# Nanobody variants against AcrR

Target, the HTH-type transcriptional regulator AcrR from Pseudovibrio: MLQGKQKRAQETRQRILVAATNLFNEGNFNAVSTESIAEQANVSKGTLFAHFGDKLGLFAEIGLKELKTCVDSCQEAAKSSPLNGRDLLNQSLMEILEYFENQPEFLRIFIDVAGWEKGIRAENFVNVAISIDTLFQSIVERGQQDKSIRPIDPKLGAVSVRAFMIHVAIGRVCGEYKDTQEQHAEVQKLLSLVL

Starting nanobody, numbered sequentially along the chain: QLQLVESGGGLVQAGGSLRLSCTASGFKYVAGWFRQGPGKEREFVASIRVASGHTYYADSVKGRFTISRDNAKNTLYLQMNSLKSEDTAVYYCATQKTPADPGLFPGDYAYWGKGTRVTVSS

Predicted structure:
């Protein structure tokens, strides 16, 4: 079914993703040029644009994959954790907030998603956002069972956790907190209002 | 960029204990310990999530080794108890630049120390 042309295109796409990931890991978004990515991937800039549109689209795809990895790691850790639901929620928040602190340009894209036109990028973002809410809902439900979290609608609880998470993520990038510990204390105060 | 420096290796008798230290300018996402025995490939020993403190251990060291971190000192530790001759290896600390699930393989890590030698005699 897949022809040699489609296989070569997928191999080319993968080379671009690997090159871009390496370069973004070594530098920051602004310092990495599309020319350097194309050169390392051994493709033309035109080929890069054909696969990803622009540098922002390529960076967004990498960032969504990395954020999904963080979320999946939190889900796996939760399976074997002896923590109550409240403490597990705090653990998961610390890990996801660490990603946003280390990738402030990706946080900007993540916030701007509501302004994105419909398309594959919007669907990929929605899928990651659903994964985050699924994680948070499962932890809220766990905390309700062990009585570390109040008996509220767990779906609304998950949405509230995400809303407060994004709020303190923005605050960290904007310099509102002295350090990571102050940020984490603030999100726990906010959560105590509703959970 | 990031520099990791291990210390605390040495010669110890079987059943003894050692504490390894790794000092860095910063750890990201997951920090871990790996080891390479004579003629063997580098293998996972233990890891800790930087933000949360959640830990993972290889089955061969579970219950004997404890990974920990002192955030204020930017130092990663490996407390090794009940040492066996098969624990003889060069021990390396490592940390990530980007998240990699689950952080159990050498390829999941971007930054590595030069290693510290542990020899367990019978």
């Amino acid at each position: 079914m897949l022809q040699g042309k489609q296989k070569r295109a997928q191999e080319t796409r993968q080379r671009i993703l690997v090159a871009a990931t390496n370069l973004f890991n070594e530098g920051n978004f602004n310092a990495v040029s599309t020319e350097s990515i194309a050169e390392q991937a051994n493709v033309s800039k035109g080929t890069l644009f054909a696969h990803f549109g622009d540098k922002l689209g390529l960076f967004a795809e990498i960032g969504l994959k990395e954020l999904k990895t963080c979320v999946d790691s939190c889900q796996e850790a939760a399976k074997s954790s002896p923590l109550n639901g409240r403490d597990l929620l705090n653990q998961s928040l610390m890990e996801i907030l660490e990603y946003f602190e280390n990738q402030p340009e990706f946080l900007r894209i993540f916030i701007d998603v509501a302004g994105w036109e419909k398309g594959i990028r919007a669907e990929n973002f929605v899928n990651v956002a659903i994964s985050i809410d699924t994680l948070f809902q499962s932890i809220v439900e766990r905390g309700q069972q062990d009585k570390s979290i109040r008996p509220i609608d767990p779906k609304l609880g998950a949405v509230s956790v995400r809303a407060f998470m994004i709020h303190v993520a923005i605050g960290r990038v904007c310099g509102e907190y002295k350090d990571t510990q102050e940020q984490h204390a603030e999100v726990q105060k906010l959560l105590s209002l509703v959970l | 960029q990031l520099q990791l420096v291990e210390s605390g290796g040495g010669l110890v008798q079987a059943g003894g204990s050692l504490r390894l230290s790794c000092t860095a300018s910063g750890f990201k996402y997951v920090a871990g310990w790996f080891r390479q025995g004579p003629g063997k490939e580098r293998e996972f020993v233990a890891s800790i999530r930087v933000a949360s403190g959640h830990t993972y251990y290889a089955d061969s060291v579970k219950g004997r080794f404890t990974i920990s971190r002192d955030n204020a000192k930017n130092t990663l530790y490996l407390q090794m108890n009940s040492l066996k001759s098969e624990d003889t290896a060069v021990y390396y600390c490592a940390t990530q630049k980007t998240p990699a699930d689950p952080g159990l393989f050498p390829g999941d890590y971007a930054y590595w120390g030069k290693g510290t030698r542990v020899t367990v005699s019978s």

All structures here are modelled, and the effects on binding are predicted from them rather than measured.

## Step 1: D101V

In the starting baseline, binder D101 rests against target S73 and hydrogen-bonds to it. The predicted effect of valine is strongly negative. No reliable pose emerges, possibly because the hydrogen bond is lost without compensation in this background.

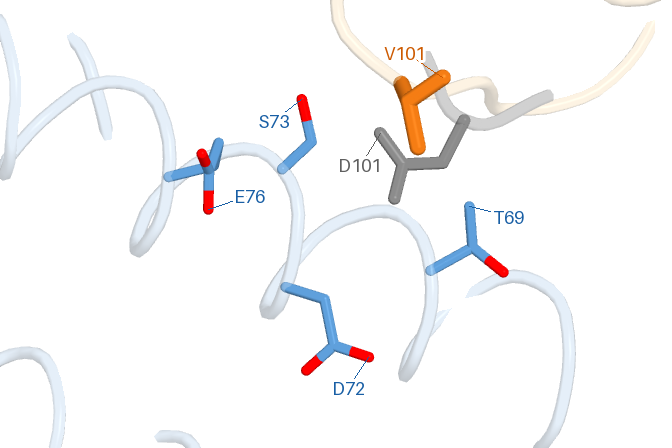
D101V near target T69, D72, S73 and E76, with the old side chain gray, the new one orange and target residues blue. Dashes in these pictures mark polar contacts in a single prediction; the text follows the consensus of the predictions, so the two can differ.

## Step 2: K97L/T98D

Binder K97 hydrogen-bonds to the backbone of target N25, while T98 touches target N25 and E66. The pair has a large negative predicted effect and cannot be placed confidently. Leucine has no side-chain donor and aspartate may repel E66, so either could be responsible.

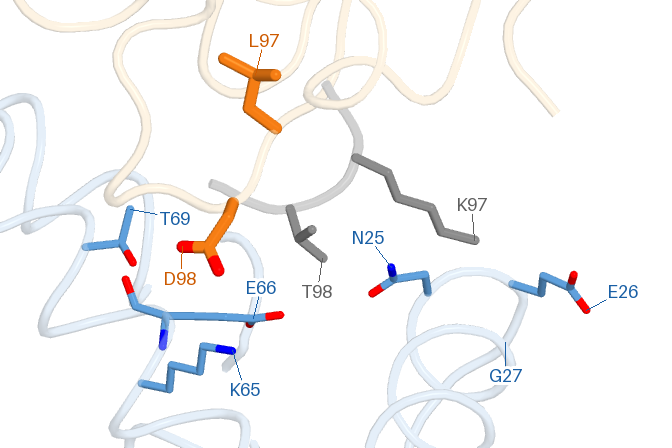
K97L/T98D overlaid on the baseline pose, near target N25 and E66.

## Step 3: H54T/P102T

Binder H54 only grazes target A77, Q91 and E95, and P102 has no consistent partner. The predicted effect is positive, and both mutations enter the baseline. T54 hydrogen-bonds to target Q91, while T102 still lacks a steady contact. The new bond is a plausible cause, though this step cannot separate the mutations.

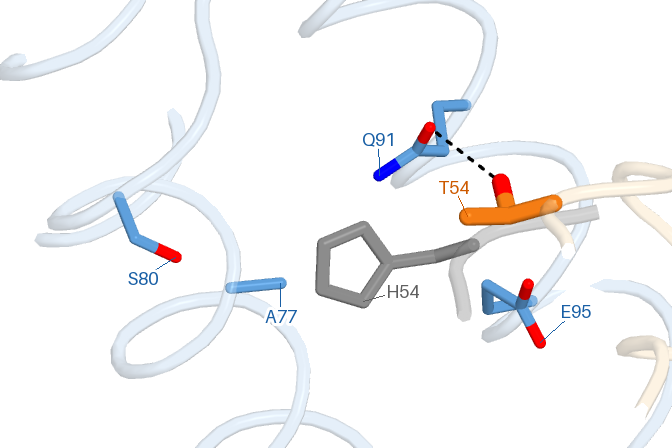
H54T with target A77, Q91 and E95.

## Step 4: T98Y/P99T

Binder T98 lies against target E66, and P99 nestles among the target's helical residues E66, T69, C70 and Y99. Changing both is strongly negative in the prediction, leaving no trustworthy pose. Tyrosine may crowd the site, and losing proline may loosen the binder's CDR3 loop.

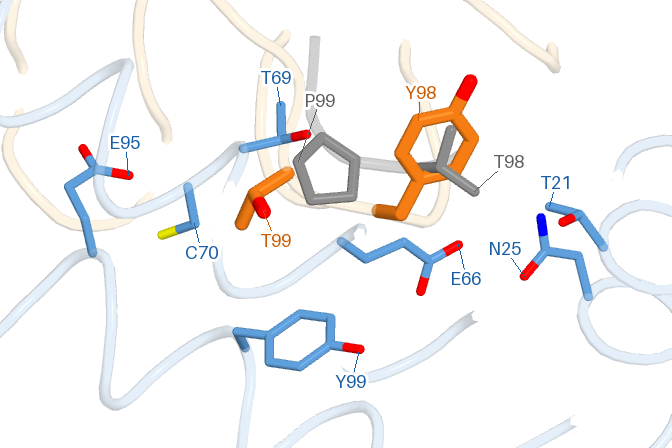
T98Y/P99T with target N25, E66, T69, C70 and Y99.

## Step 5: V50H/P99M

Binder V50 contacts target E98, and P99 occupies the patch around target C70. The predicted effect is negative, so the baseline stands. H50 hydrogen-bonds to E98, and M99 keeps target E66, C70 and Y99 but misses T69. Binder Y29 also loses its bond to target N102, and binder A51 and T98 lose packing against target E95 and E66, respectively. These scattered losses suggest a poorer overall fit.

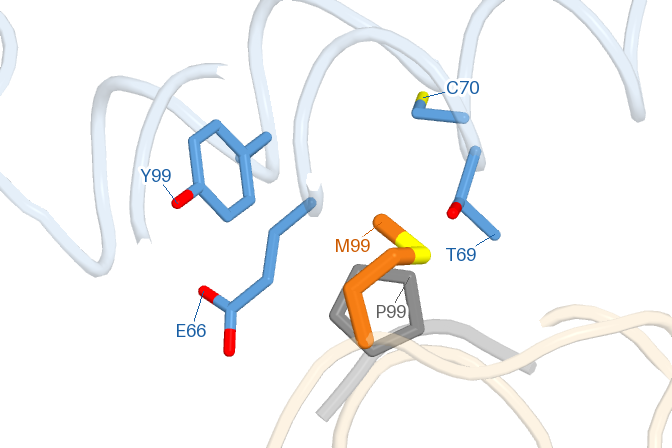
P99M among target E66, T69, C70 and Y99.

## Step 6: S52T/D101V

Binder S52 touches target Q91 and hydrogen-bonds to E95, while D101 now only brushes target T69 and S73. The predicted effect is sharply negative. With no dependable pose the cause is unclear, though threonine's extra methyl may not fit at position 52.

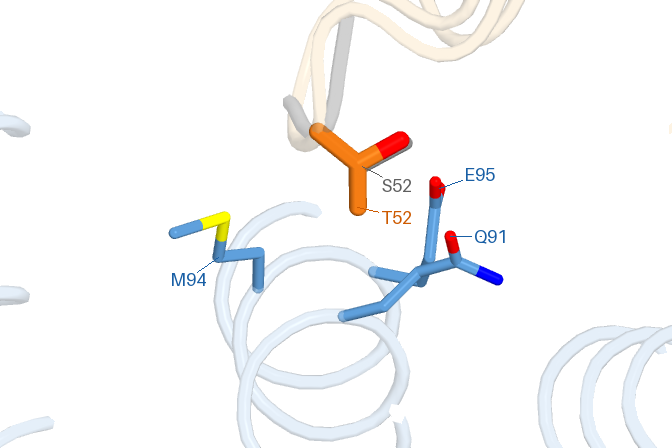
S52T overlaid on the baseline pose, near target Q91, M94 and E95.

## Step 7: K28T/S52L

Binder K28 skims target E98 and N102, and S52 engages target Q91 and E95. A large negative effect is predicted, and the binding mode is unresolved. Leucine adds bulk and removes a hydroxyl, which may suit these polar neighbors poorly, but K28T could also contribute.

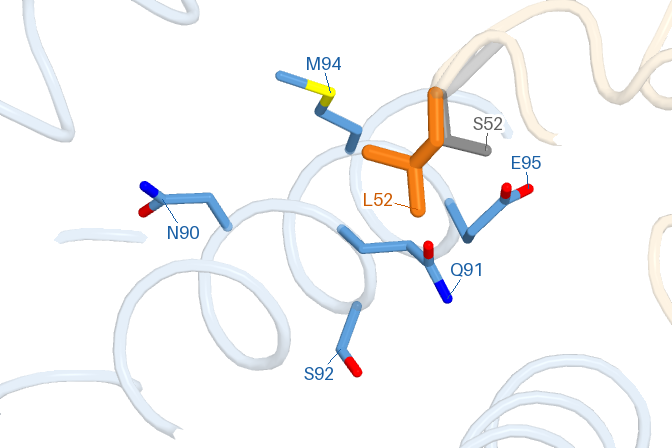
S52L overlaid on the baseline pose, beside target Q91, M94 and E95.

## Step 8: R49K/D101V

Binder R49 forms a salt bridge with target E95, while D101 lightly touches target T69 and S73. Together the mutations have a positive predicted effect and join the baseline. K49 hydrogen-bonds to S73 and lies against E95. V101 packs against target D72 and E76 and bonds to S73 through its backbone, although binder A51 loses contact with E95. Given step 1, valine seems to depend on its surroundings, perhaps on the slimmer lysine also reaching S73.

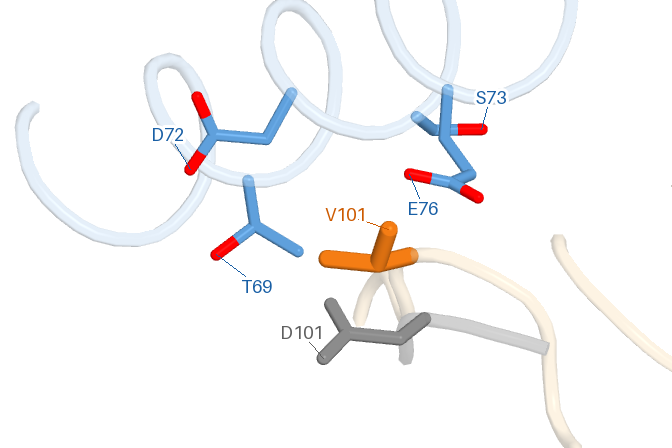
D101V beside target T69, D72, S73 and E76.

## Step 9: Y56W

Binder Y56 makes only glancing contact with target S73, E76 and A77. For tryptophan, the predicted effect is strongly negative, with no credible pose. Such light contacts do not explain the loss, though the larger ring may lack room.

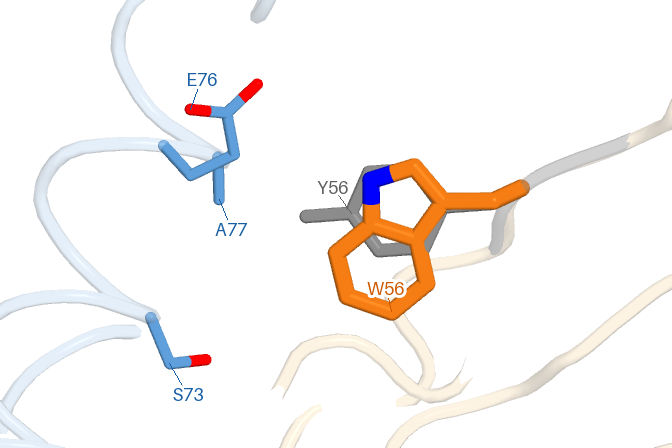
Y56W overlaid on the baseline pose, near target S73, E76 and A77.

## Step 10: K49R

Binder K49, which bonds to target S73 and touches E95, returns to arginine. The reversal carries a large negative predicted effect. R49 makes a salt bridge with E95 but lacks the S73 bond. This isolates a preference for lysine in a V101 background, perhaps because arginine's broad tip fits less easily there.

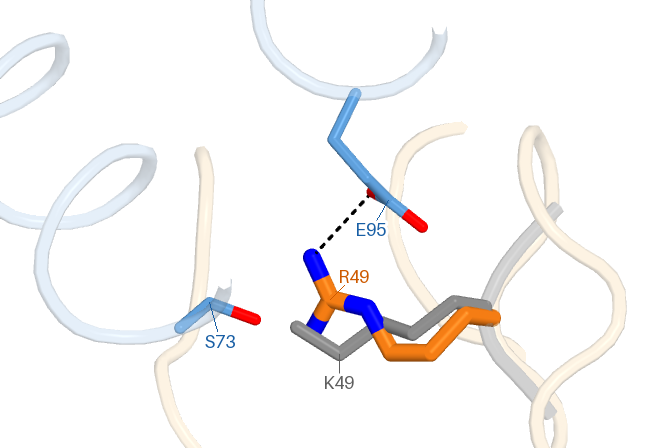
K49R with target S73 and E95.

## Step 11: Y29F/S52K

Binder Y29 lies against target E98, Y99 and N102, bonding to N102 and, through its backbone, to E98. Binder S52 touches target Q91 and bonds to E95. The prediction is strongly negative, and no convincing complex results. Both hydroxyls disappear and lysine may be too long, but their shares cannot be separated.

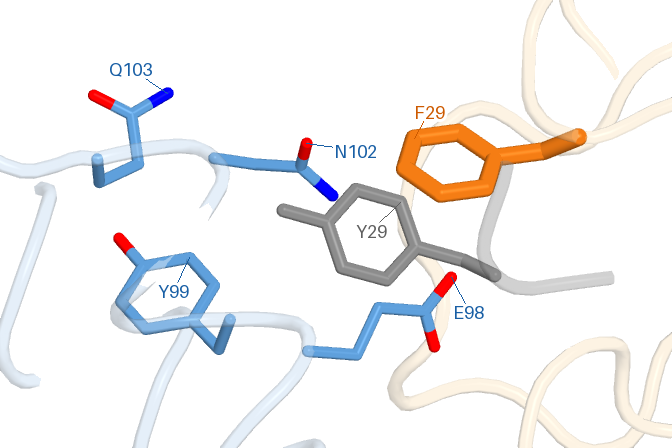
Y29F overlaid on the baseline pose, near target E98, Y99 and N102.

## Step 12: V50S

Binder V50 now scarcely reaches target E98. Serine has a positive predicted effect and is carried forward. S50 hydrogen-bonds to E98, and a small donor probably suits that carboxylate better than a hydrocarbon does. The gain comes even though binder K49 and S52 lose packing against target E95, and S52 loses its bond to it.

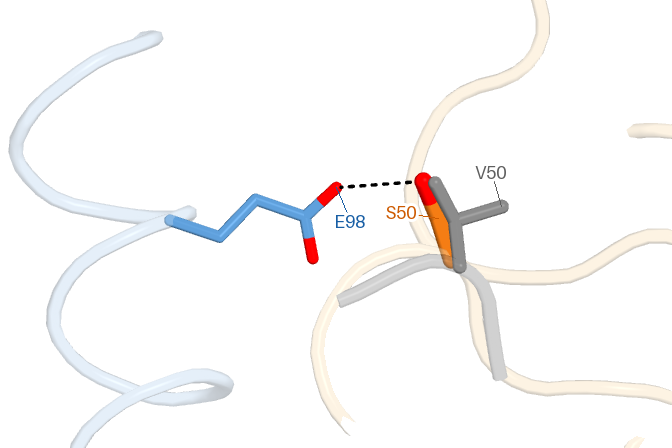
V50S beside target E98.

## Step 13: S52R

Binder S52 now rests only against target Q91. With arginine, the predicted effect is heavily negative and the pose uncertain. Although target E95 offers an opposite charge nearby, space is probably limiting, consistent with the threonine, leucine and lysine variants.

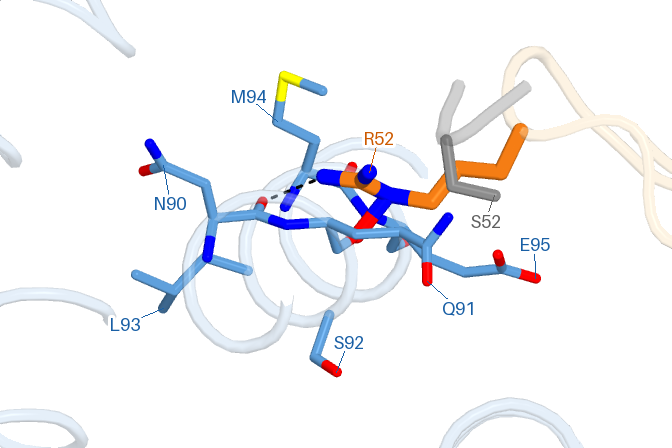
S52R with target Q91, M94 and E95.

## Step 14: T54H

Binder T54, hydrogen-bonded to target Q91, reverts to histidine. The predicted effect is large and negative. H54 finds no lasting contact, and the binder shifts on the target. This supports a role for threonine in step 3, probably through a hydroxyl that helps hold the pose.

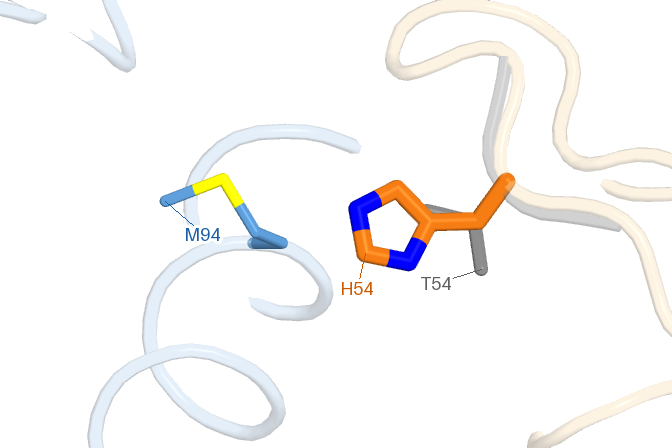
T54H near target M94, with the old binder overlaid on the new pose.

## Step 15: P99T

Binder P99 contacts target E66, T69, C70 and Y99. Threonine alone gives a strongly negative predicted effect, without a reliable pose. Proline probably supplies both a compact packing surface and a constrained backbone, a combination that threonine and methionine lack.

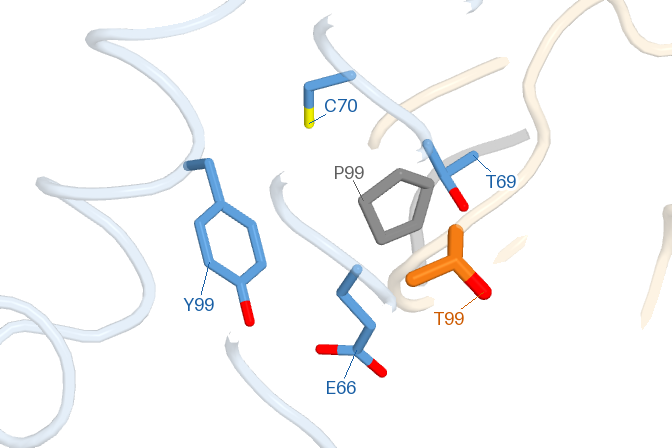
P99T overlaid on the baseline pose, among target E66, T69, C70 and Y99.

## Step 16: K49R/S50W

Binder K49 bonds to target S73 and forms a salt bridge with E95, while S50 bonds to target E98. The predicted effect is negative, and neither mutation is kept. R49 retains both interactions, but W50 merely grazes E98. Binder S52 regains its bond to E95, and K28 loses contact with target N102. The missing E98 bond may matter, though arginine was also unfavorable alone.

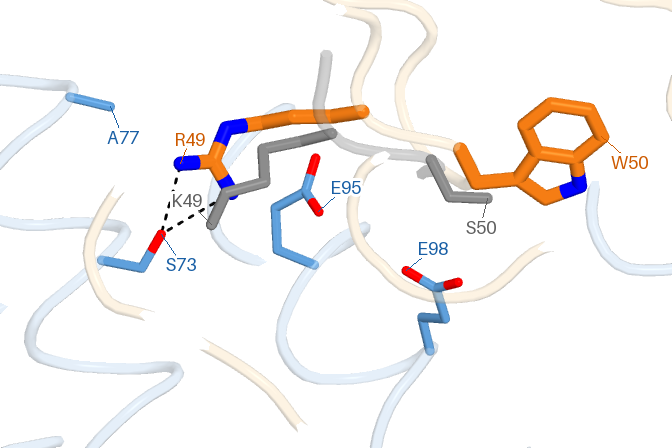
K49R/S50W with target S73, E95 and E98.

## Step 17: Y56S/V101G

Binder Y56 brushes target S73, E76 and A77, while V101 packs against target D72 and E76 and makes a backbone bond to S73. Shrinking both is strongly negative in the prediction. S56 has no steady partner, G101 only skims target T69, and binder T102 loses contact with E76. Binder K49 and S52 gain contacts with target E95, apparently too little to offset these losses.

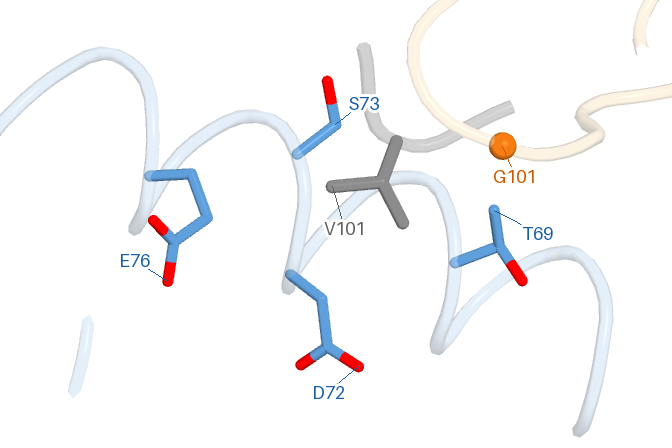
V101G near target T69, D72, S73 and E76.

## Step 18: Y56L/T102V

Binder Y56 sits at the fringe of target S73, E76 and A77, and T102 leans on E76. The predicted effect is strongly negative, leaving the baseline unchanged. No confident placement is found. Tyrosine may support the neighboring binder loops, or threonine's polarity may suit E76, but the contacts settle neither idea.

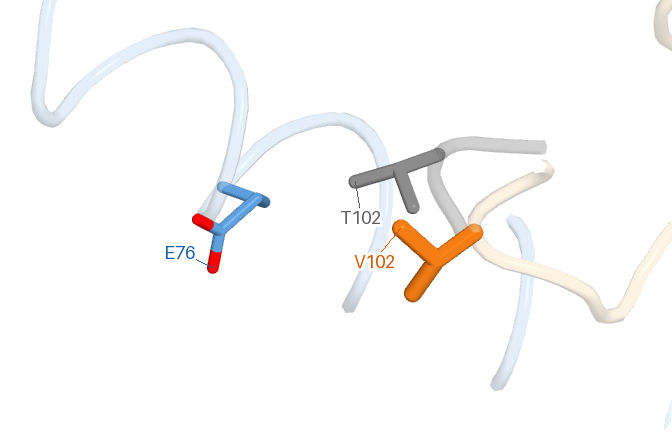
T102V overlaid on the baseline pose, beside target E76.

## What the predictions favor

The best design of the series carries R49K/V50S/H54T/D101V/P102T. Its modelled interface is confident, and the predicted effect relative to the start is strongly positive.

Sequence: QLQLVESGGGLVQAGGSLRLSCTASGFKYVAGWFRQGPGKEREFVASIKSASGTTYYADSVKGRFTISRDNAKNTLYLQMNSLKSEDTAVYYCATQKTPAVTGLFPGDYAYWGKGTRVTVSS

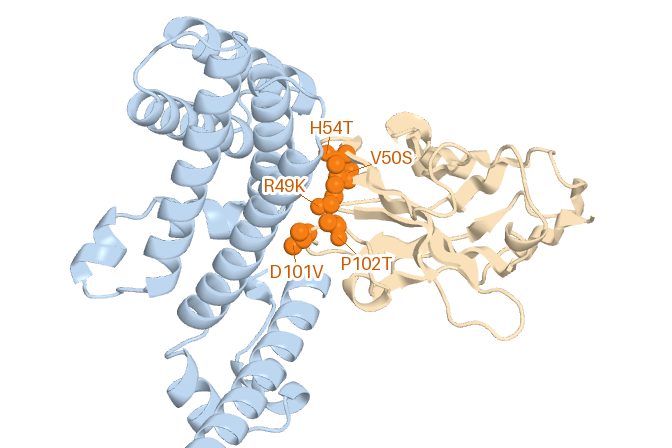
The whole final complex, target pale blue and binder pale orange, with side chains that differ from the start as orange spheres.

On this largely helical, acidic surface, the predictions favor small hydroxyl-bearing binder residues: S50 bonding to target E98, T54 bonding to target Q91, and S52 tucked against Q91. Alongside them, binder A51 packs against target M94 and E98, and the aromatic Y29 covers target E98, Y99 and N102.

In CDR3, they favor compact P99 against target E66, T69, C70 and Y99, with binder K97, T98 and T102 retained against target N25, E66 and E76, respectively. Binder V101, against target D72 and E76, is favored only in designs with K49, which links target S73 and E95.

The predictions argue against enlarging binder position 52, replacing P99, or restoring H54 or R49. Every variant that replaces binder Y56 also fares much worse, despite its light contacts. Fit appears to matter more here than simply adding positive charge.